The surface covered by this nanobody was a patch of helices and neighbouring loops on the Armadillo segment polarity protein from Strongyloidea, with polar and charged side chains set among a few nonpolar ones. Every structure and every change in binding that we'll discuss came from computation, with nothing measured.

Here is the target: MFLCKTHKLLIFFISENNAIIRLINAYNRQDCSTIFVQEQIVTVLSRLAARRYEEALVSQGAVPMLLEMLTVTDTQHSDYCRRIRYKAAVCIGTLAATGVGLKALYVNQGNSGVYVTPKTIQSCCRRNL

And here is the starting nanobody: QVQLQESGGGLVQPGGSLRLSCAASGSVSKIISMGWYRQAPGKQREQVATIYRRGSIFYADSVKGRFTISRDNAKNTVYLQMNSLKPEDTAVYYCNAMVEVGPFEDENSWGQGTQVTVSS

The two are predicted to dock like this:
């Protein structure tokens, strides 16, 4: 899949009407879900959240993936993981400012083991930066 | 290729419960996600619940708190526990898997469907 190439991943997903679903599938593929690809995914998700796609992100199932990304670790790629956790936290914060996003975050908290509050988001970012 | 076999549908009264099962066979290591869609007569097929390879779960708003998806990785089987069933849950329920079929290609695999009817 285009998921192993940052350039192709960004161009492909920006140009597709179903980009959010394709990003979720890319995150979950066995063969290409590297830390580098995961950073590209969360970067695109953050841009979508900033561009009024909060409702689409929630309705298409991005919240559980973002909650998982809050806890990503890899000792060989600590800088990448730190950026992923930060971008996920920012994206979650953007979603939480909407009614639909906040509700989805509360519903999904048990699946990630992370309880989403402003304090929890700040703590997660501070610990990993 | 992935083959899916559903079971567990039926007729139940409002407020009742059913448990659906879906066993996957074939190229199961290529599965990205498994889950359930439903289609009522005259309506479009809608996503109900999905469990992804990494463990995250999606639920449609209409079933949250009432339905629970779970997975047994040893059996390559997913389950949908449906509680507090309502007449509007009446539909054919399809097991679905998203499967890696190439470097740039994913495909859906579908079961044959199982009827769930909620009626007094």
């Amino acid at each position: 899949m285009f998921l192993c190439k940052t350039h192709k991943l960004l161009i492909f997903f920006i140009s597709e009407n179903n980009a959010i679903i394709r990003l979720i599938n890319a995150y979950n593929r066995q063969d290409c879900s590297t830390i580098f690809v995961q950073e590209q995914i969360v970067t695109v998700l953050s841009r979508l959240a900033a561009r009024r796609y909060e409702e689409a992100l929630v309705s298409q199932g991005a919240v559980p993936m973002l909650l998982e990304m809050l806890t990503v670790t890899d000792t060989q790629h600590s800088d990448y993981c730190r950026r992923i956790r930060y971008k996920a936290a920012v994206c979650i914060g953007t979603l939480a400012a909407t009614g639909v996003g906040l509700k989805a975050l509360y519903v999904n908290q048990g699946n990630s083991g992370v309880y989403v509050t402003p304090k929890t988001i700040q703590s997660c970012c501070r610990r990993n930066l | 290729q992935v083959q899916l076999q559903e079971s567990g549908g039926g007729l139940v009264q409002p407020g009742g419960s059913l448990r659906l099962s879906c066993a996957a066979s074939g190229s199961v290591s290529k599965i990205i996600s498994m889950g359930w869609y439903r289609q009522a007569p005259g309506k479009q097929r809608e996503q109900v619940a999905t469990i992804y390879r990494r463990g995250s779960i999606f639920y449609a708003d209409s079933v949250k708190g009432r339905f629970t998806i779970s997975r047994d990785n040893a059996k390559n089987t997913v389950y949908l526990q449906m509680n507090s069933l309502k007449p509007e849950d009446t539909a054919v329920y399809y097991c679905n898997a998203m499967v890696e079929v190439g470097p740039f290609e994913d495909e859906n695999s579908w079961g044959q469907g199982t009827q769930v009817t909620v009626s007094s």

Numbering runs sequentially along each chain, without an antibody scheme. All mutations were in the binder, and each variant was built on the best design so far.

We began with I32→E in CDR1 and S56→Y in CDR2, which left the nanobody a weaker predicted binder. Binder I32 had rested against target N25, N28 and R29, and binder S56 against target P64. Now the nanobody docked differently: its E32 formed a salt bridge with target R51, while its Y56 lay against target G93, I121 and C125 and hydrogen-bonded to Q122. With the whole pose shifted, neither mutation could be judged separately.

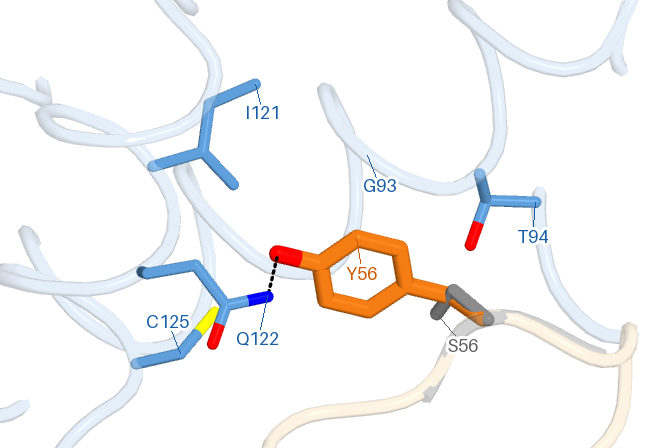
S56→Y near target G93, I121, Q122 and C125, with the old binder laid onto the new pose; in all close-ups the old side chain is gray, the new one orange and target residues blue. Dashes in these pictures mark polar contacts in a single prediction; the text follows the consensus of the predictions, so the two can differ.

Next came I32→E alone, which in the predictions fell far short of the starting design. No reliable docking emerged. The isoleucine had offered a nonpolar surface to target N25, N28 and R29, and a charge that is costly to strip of water presumably suited that spot poorly, even beside an arginine.

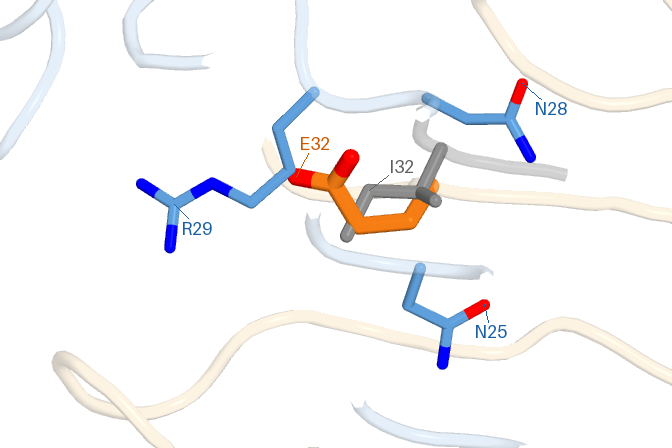
I32→E beside target N25, N28 and R29.

Combining I57→W in CDR2 with F104→Y in CDR3 put the computed binding about level with the starting design. Binder I57 had only grazed the target, whereas tryptophan settled against target N111. Binder position 104 traded target M1 and F2 for K8. Neither mutation was kept.

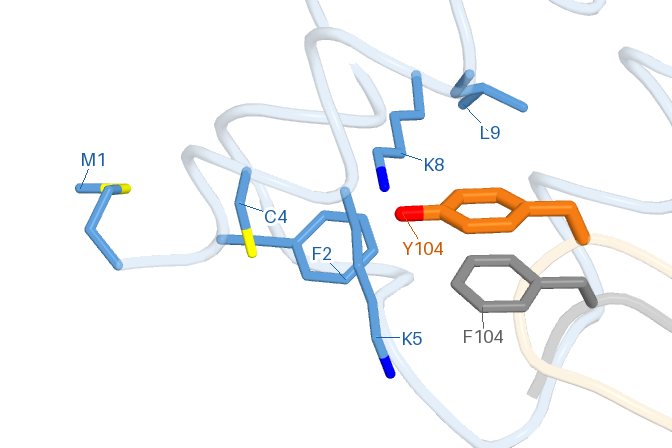
F104→Y near target M1, F2, K5 and K8.

The variant bearing I32→V and R53→N was predicted to engage far less tightly, and it could not be placed with confidence. In CDR2, binder R53 had hydrogen-bonded to the backbone of target N28 and R29. Both replacements were shorter and may have lacked the reach, though we can't divide the blame.

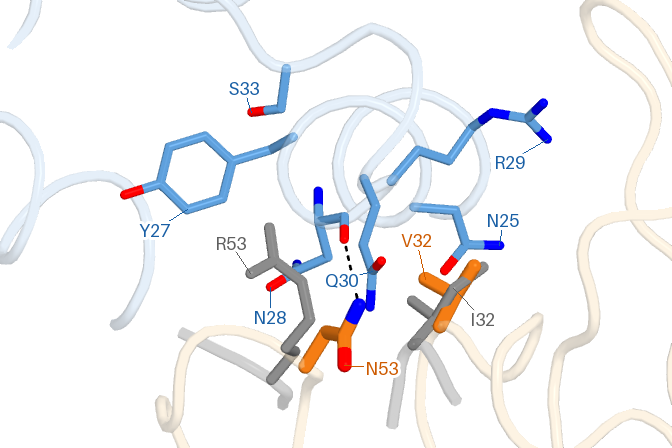
I32→V and R53→N around target N25, N28, R29 and Q30.

Swapping in R54→I and F58→N, both in CDR2, gave a far weaker predicted binder, again without a dependable pose. Binder R54 had lain along target Y27 and N28, hydrogen-bonding to S33 and the Y27 backbone, and an isoleucine side chain cannot make such bonds. Binder F58 had covered target S59 and G61, so either loss could have mattered.

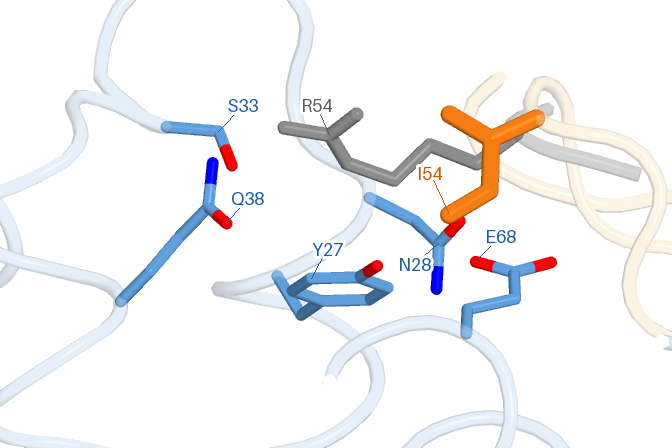
R54→I near target Y27, N28 and S33, with the variant laid onto the earlier pose.

Then S56→Y with M98→Q, in CDR3, outperformed the starting design in modelled binding. Where serine had reached target P64 and E68, tyrosine spread across Y27, N28, P64, M65 and E68 and hydrogen-bonded to N28. A broad ring with a polar tip plausibly suited this mixed surface between helices. Binder Q98 hydrogen-bonded to target N25, which methionine had merely brushed, and binder Y59 and D61 picked up target N108 and K103. Both mutations went into the best design so far.

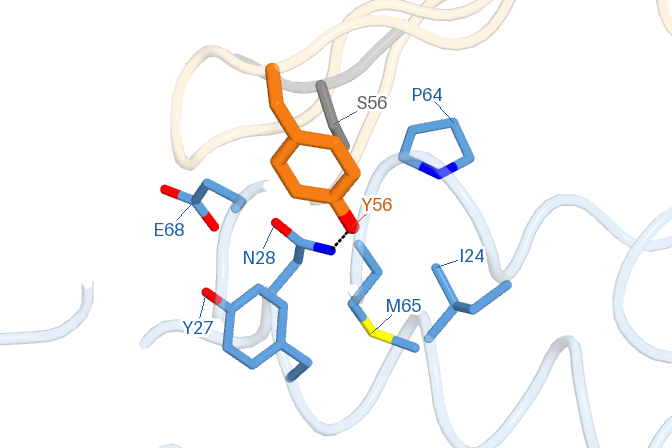
S56→Y among target Y27, N28, P64, M65 and E68.

Adding S29→Y in CDR1 and F104→Y left the predicted binding about level with that design. Binder position 29 skimmed target Q30 before and after, and position 104 stayed at the fringe near target R29. Apparently neither side chain was engaged enough to matter, and both mutations were dropped.

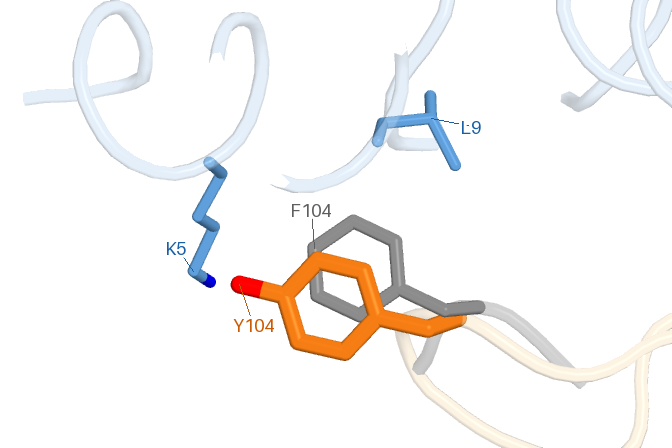
F104→Y near target K5 and L9.

With Y56→I, the binder was expected to engage less tightly than the best design so far. Isoleucine still touched target Y27, P64, M65 and E68, but lost N28, hydrogen bond included. The binder's contacts with target N108 and K103 went too. That suggested nonpolar bulk supplied only part of what tyrosine offered.

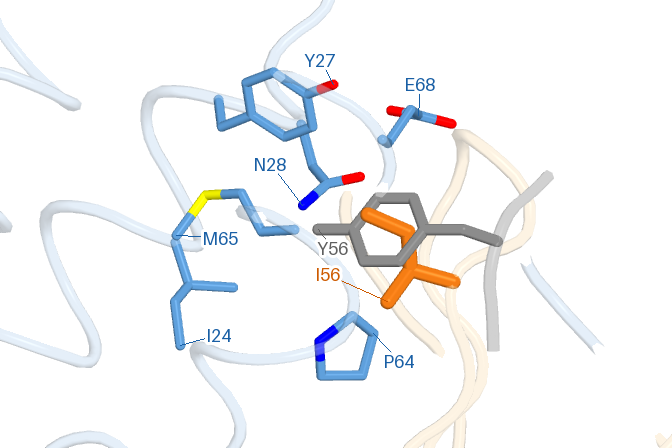
Y56→I among target Y27, N28, P64, M65 and E68.

Swapping in I57→L made an about equally good predicted binder. Leucine lay against target N111 and gained a backbone hydrogen bond to it, where isoleucine had hardly made contact. That bond was evidently not enough by itself, and isoleucine stayed.

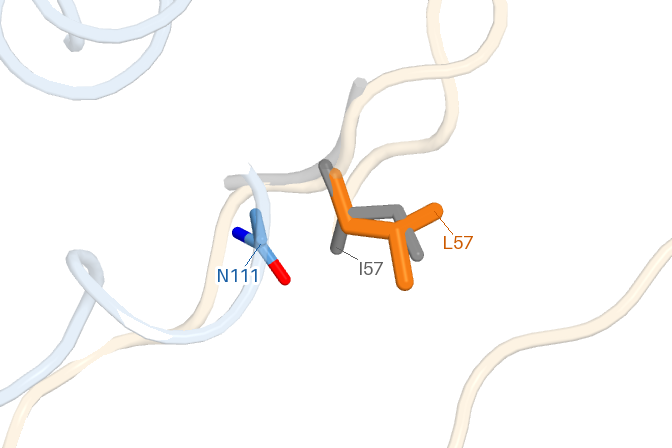
I57→L beside target N111.

The variant carrying I32→Q and R54→S badly underperformed the best design so far in predicted binding, and its placement was uncertain. Glutamine put a polar group where isoleucine had met target N25, N28 and R29, and serine was probably too short for arginine's bonds to target Y27 and S33. Either could explain the drop.

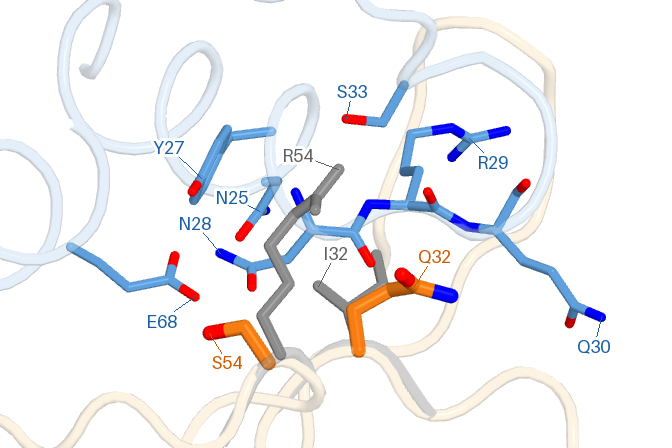
R54→S and I32→Q near target Y27, N28, R29 and S33, with the variant laid onto the earlier pose.

On its own, I57→W placed the computed binding above the best design so far, and it was carried forward. Tryptophan made the backbone hydrogen bond to target N111 that leucine had made, but covered G110 as well, although binder R54 lost a backbone bond to target N28. The larger ring's coverage of that loop probably helped. Its earlier, neutral appearance had included F104→Y and preceded Y56 and Q98, so context may have mattered.

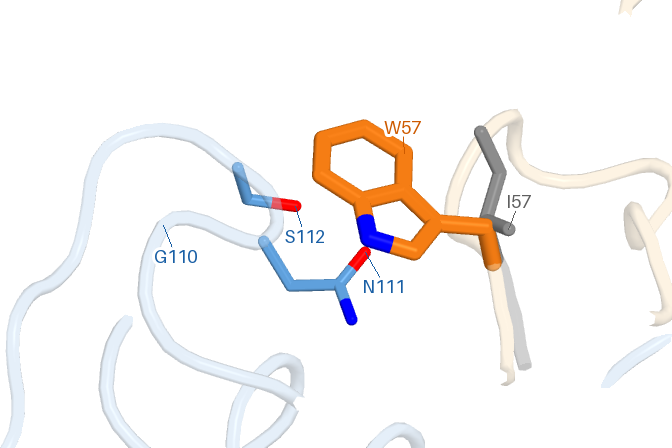
I57→W beside target G110, N111 and S112.

The binder bearing S29→R and F58→L was predicted to engage more tightly than that design, and it took over as the best design so far. The local contacts didn't explain why: binder R29 only skimmed target Q30, as serine had, and leucine met target G61 and P64, as phenylalanine had. Elsewhere, binder R54 regained its backbone bond to target N28 and binder E100 bonded to the backbone of target D31, while contacts with target V107 and N108 slipped.

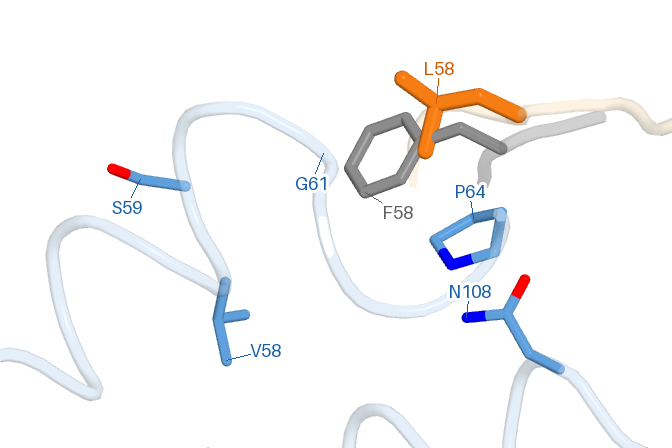
F58→L near target S59, G61 and P64.

Introducing R54→Y left a far weaker predicted binder, with no trustworthy docking. Here the arginine was changed alone. Tyrosine, like isoleucine and serine before it, presumably could not both lie along target Y27 and N28 and deliver hydrogen bonds to S33 and the Y27 backbone.

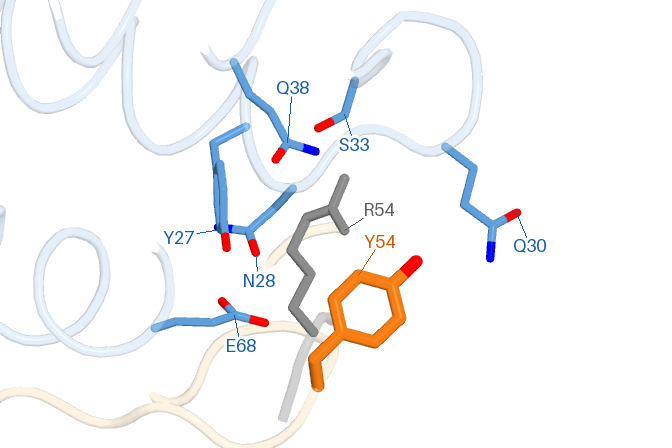
R54→Y near target Y27, N28 and S33.

The pair R29→K and W57→Y underperformed the best design so far in modelled binding. Lysine remained peripheral, near target Q30, while tyrosine drew back from target N111 and lost the backbone bond. Binder K30 and E100 also lost their bonds to target D31, though binder D61 gained a salt bridge with target K103. The smaller ring was a plausible cause, but was not tested alone.

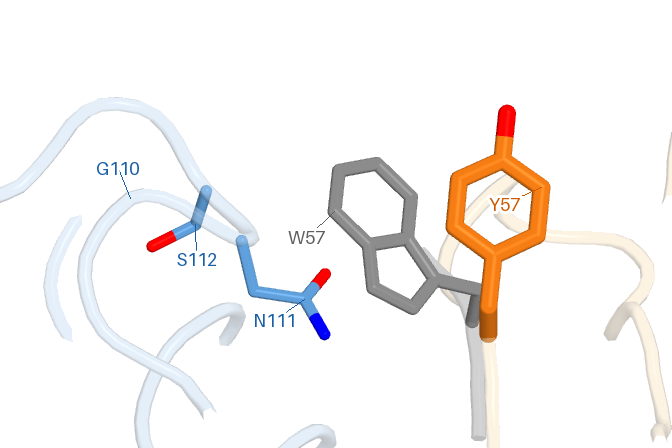
W57→Y beside target G110, N111 and S112.

Putting Y56→H together with D106→W, in CDR3, placed the predicted binding far below the best design so far. Histidine kept the hydrogen bond to target N28 but covered less, giving up E68. Binder W106 lay against target I21, R22 and N25, at the price of aspartate's salt bridge with target R29. Both losses may have contributed.

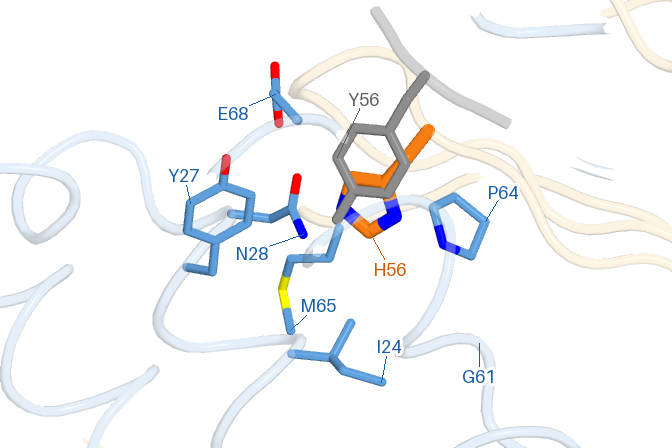
Y56→H among target Y27, N28, P64, M65 and E68.

With Y56→V, the binder was computed to engage far less tightly than the best design so far. Valine touched target P64, E68 and N111 but gave up Y27, N28 and M65, and the binder's bonds to target D31 disappeared. It was probably too small to span the two helices.

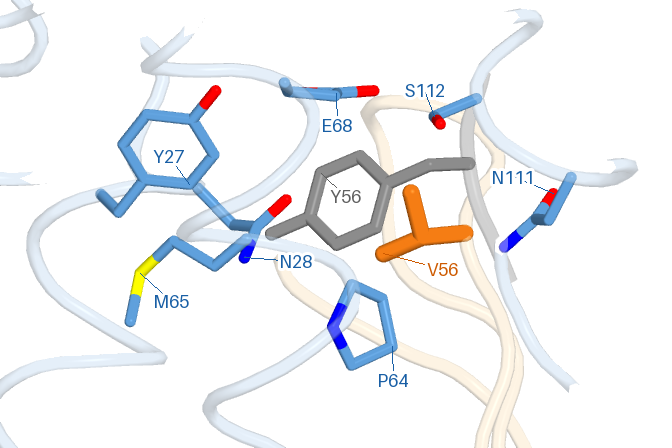
Y56→V near target Y27, N28, P64, M65, E68 and N111.

So the best design overall carried S29→R, S56→Y, I57→W, F58→L and M98→Q. It had a confidently modelled interface and was predicted to bind far better than the start.

Here is its sequence: QVQLQESGGGLVQPGGSLRLSCAASGSVRKIISMGWYRQAPGKQREQVATIYRRGYWLYADSVKGRFTISRDNAKNTVYLQMNSLKPEDTAVYYCNAQVEVGPFEDENSWGQGTQVTVSS

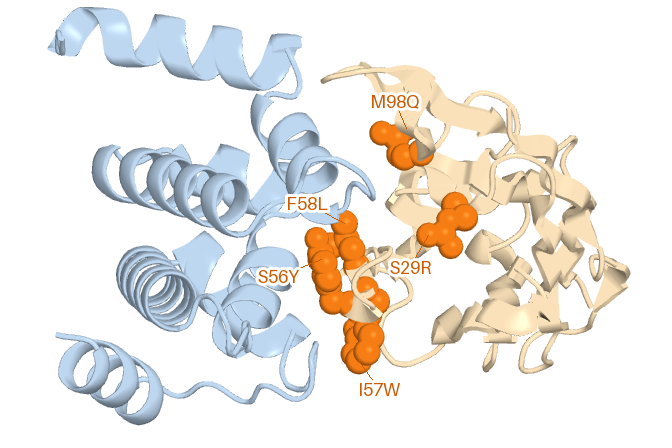
The final complex, with the target pale blue, the binder pale orange and side chains that differ from the start as orange spheres.

What, then, did this target want? The predictions favored a binder gripping the end of the target helix at Y27 and N28 and the loop that follows. That meant a nonpolar isoleucine at binder position 32 and a long, hydrogen-bonding arginine at 54. They favored tyrosine at binder 56, bridging target Y27 and N28 to P64, M65 and E68, and tryptophan at 57 against target N111, with leucine at 58 accommodated over target G61 and P64.

Binder R53 bonded to the target backbone, binder E100 and D106 paired with target R29, and binder K30 paired with target D31. Those looked worth preserving, though none was tested alone, just as the binder's R29, L58 and Q98 never earned individual credit. The predictions argued against a negative charge at binder 32, replacing the arginine at 54, and shrinking the tyrosine at 56 to an aliphatic side chain.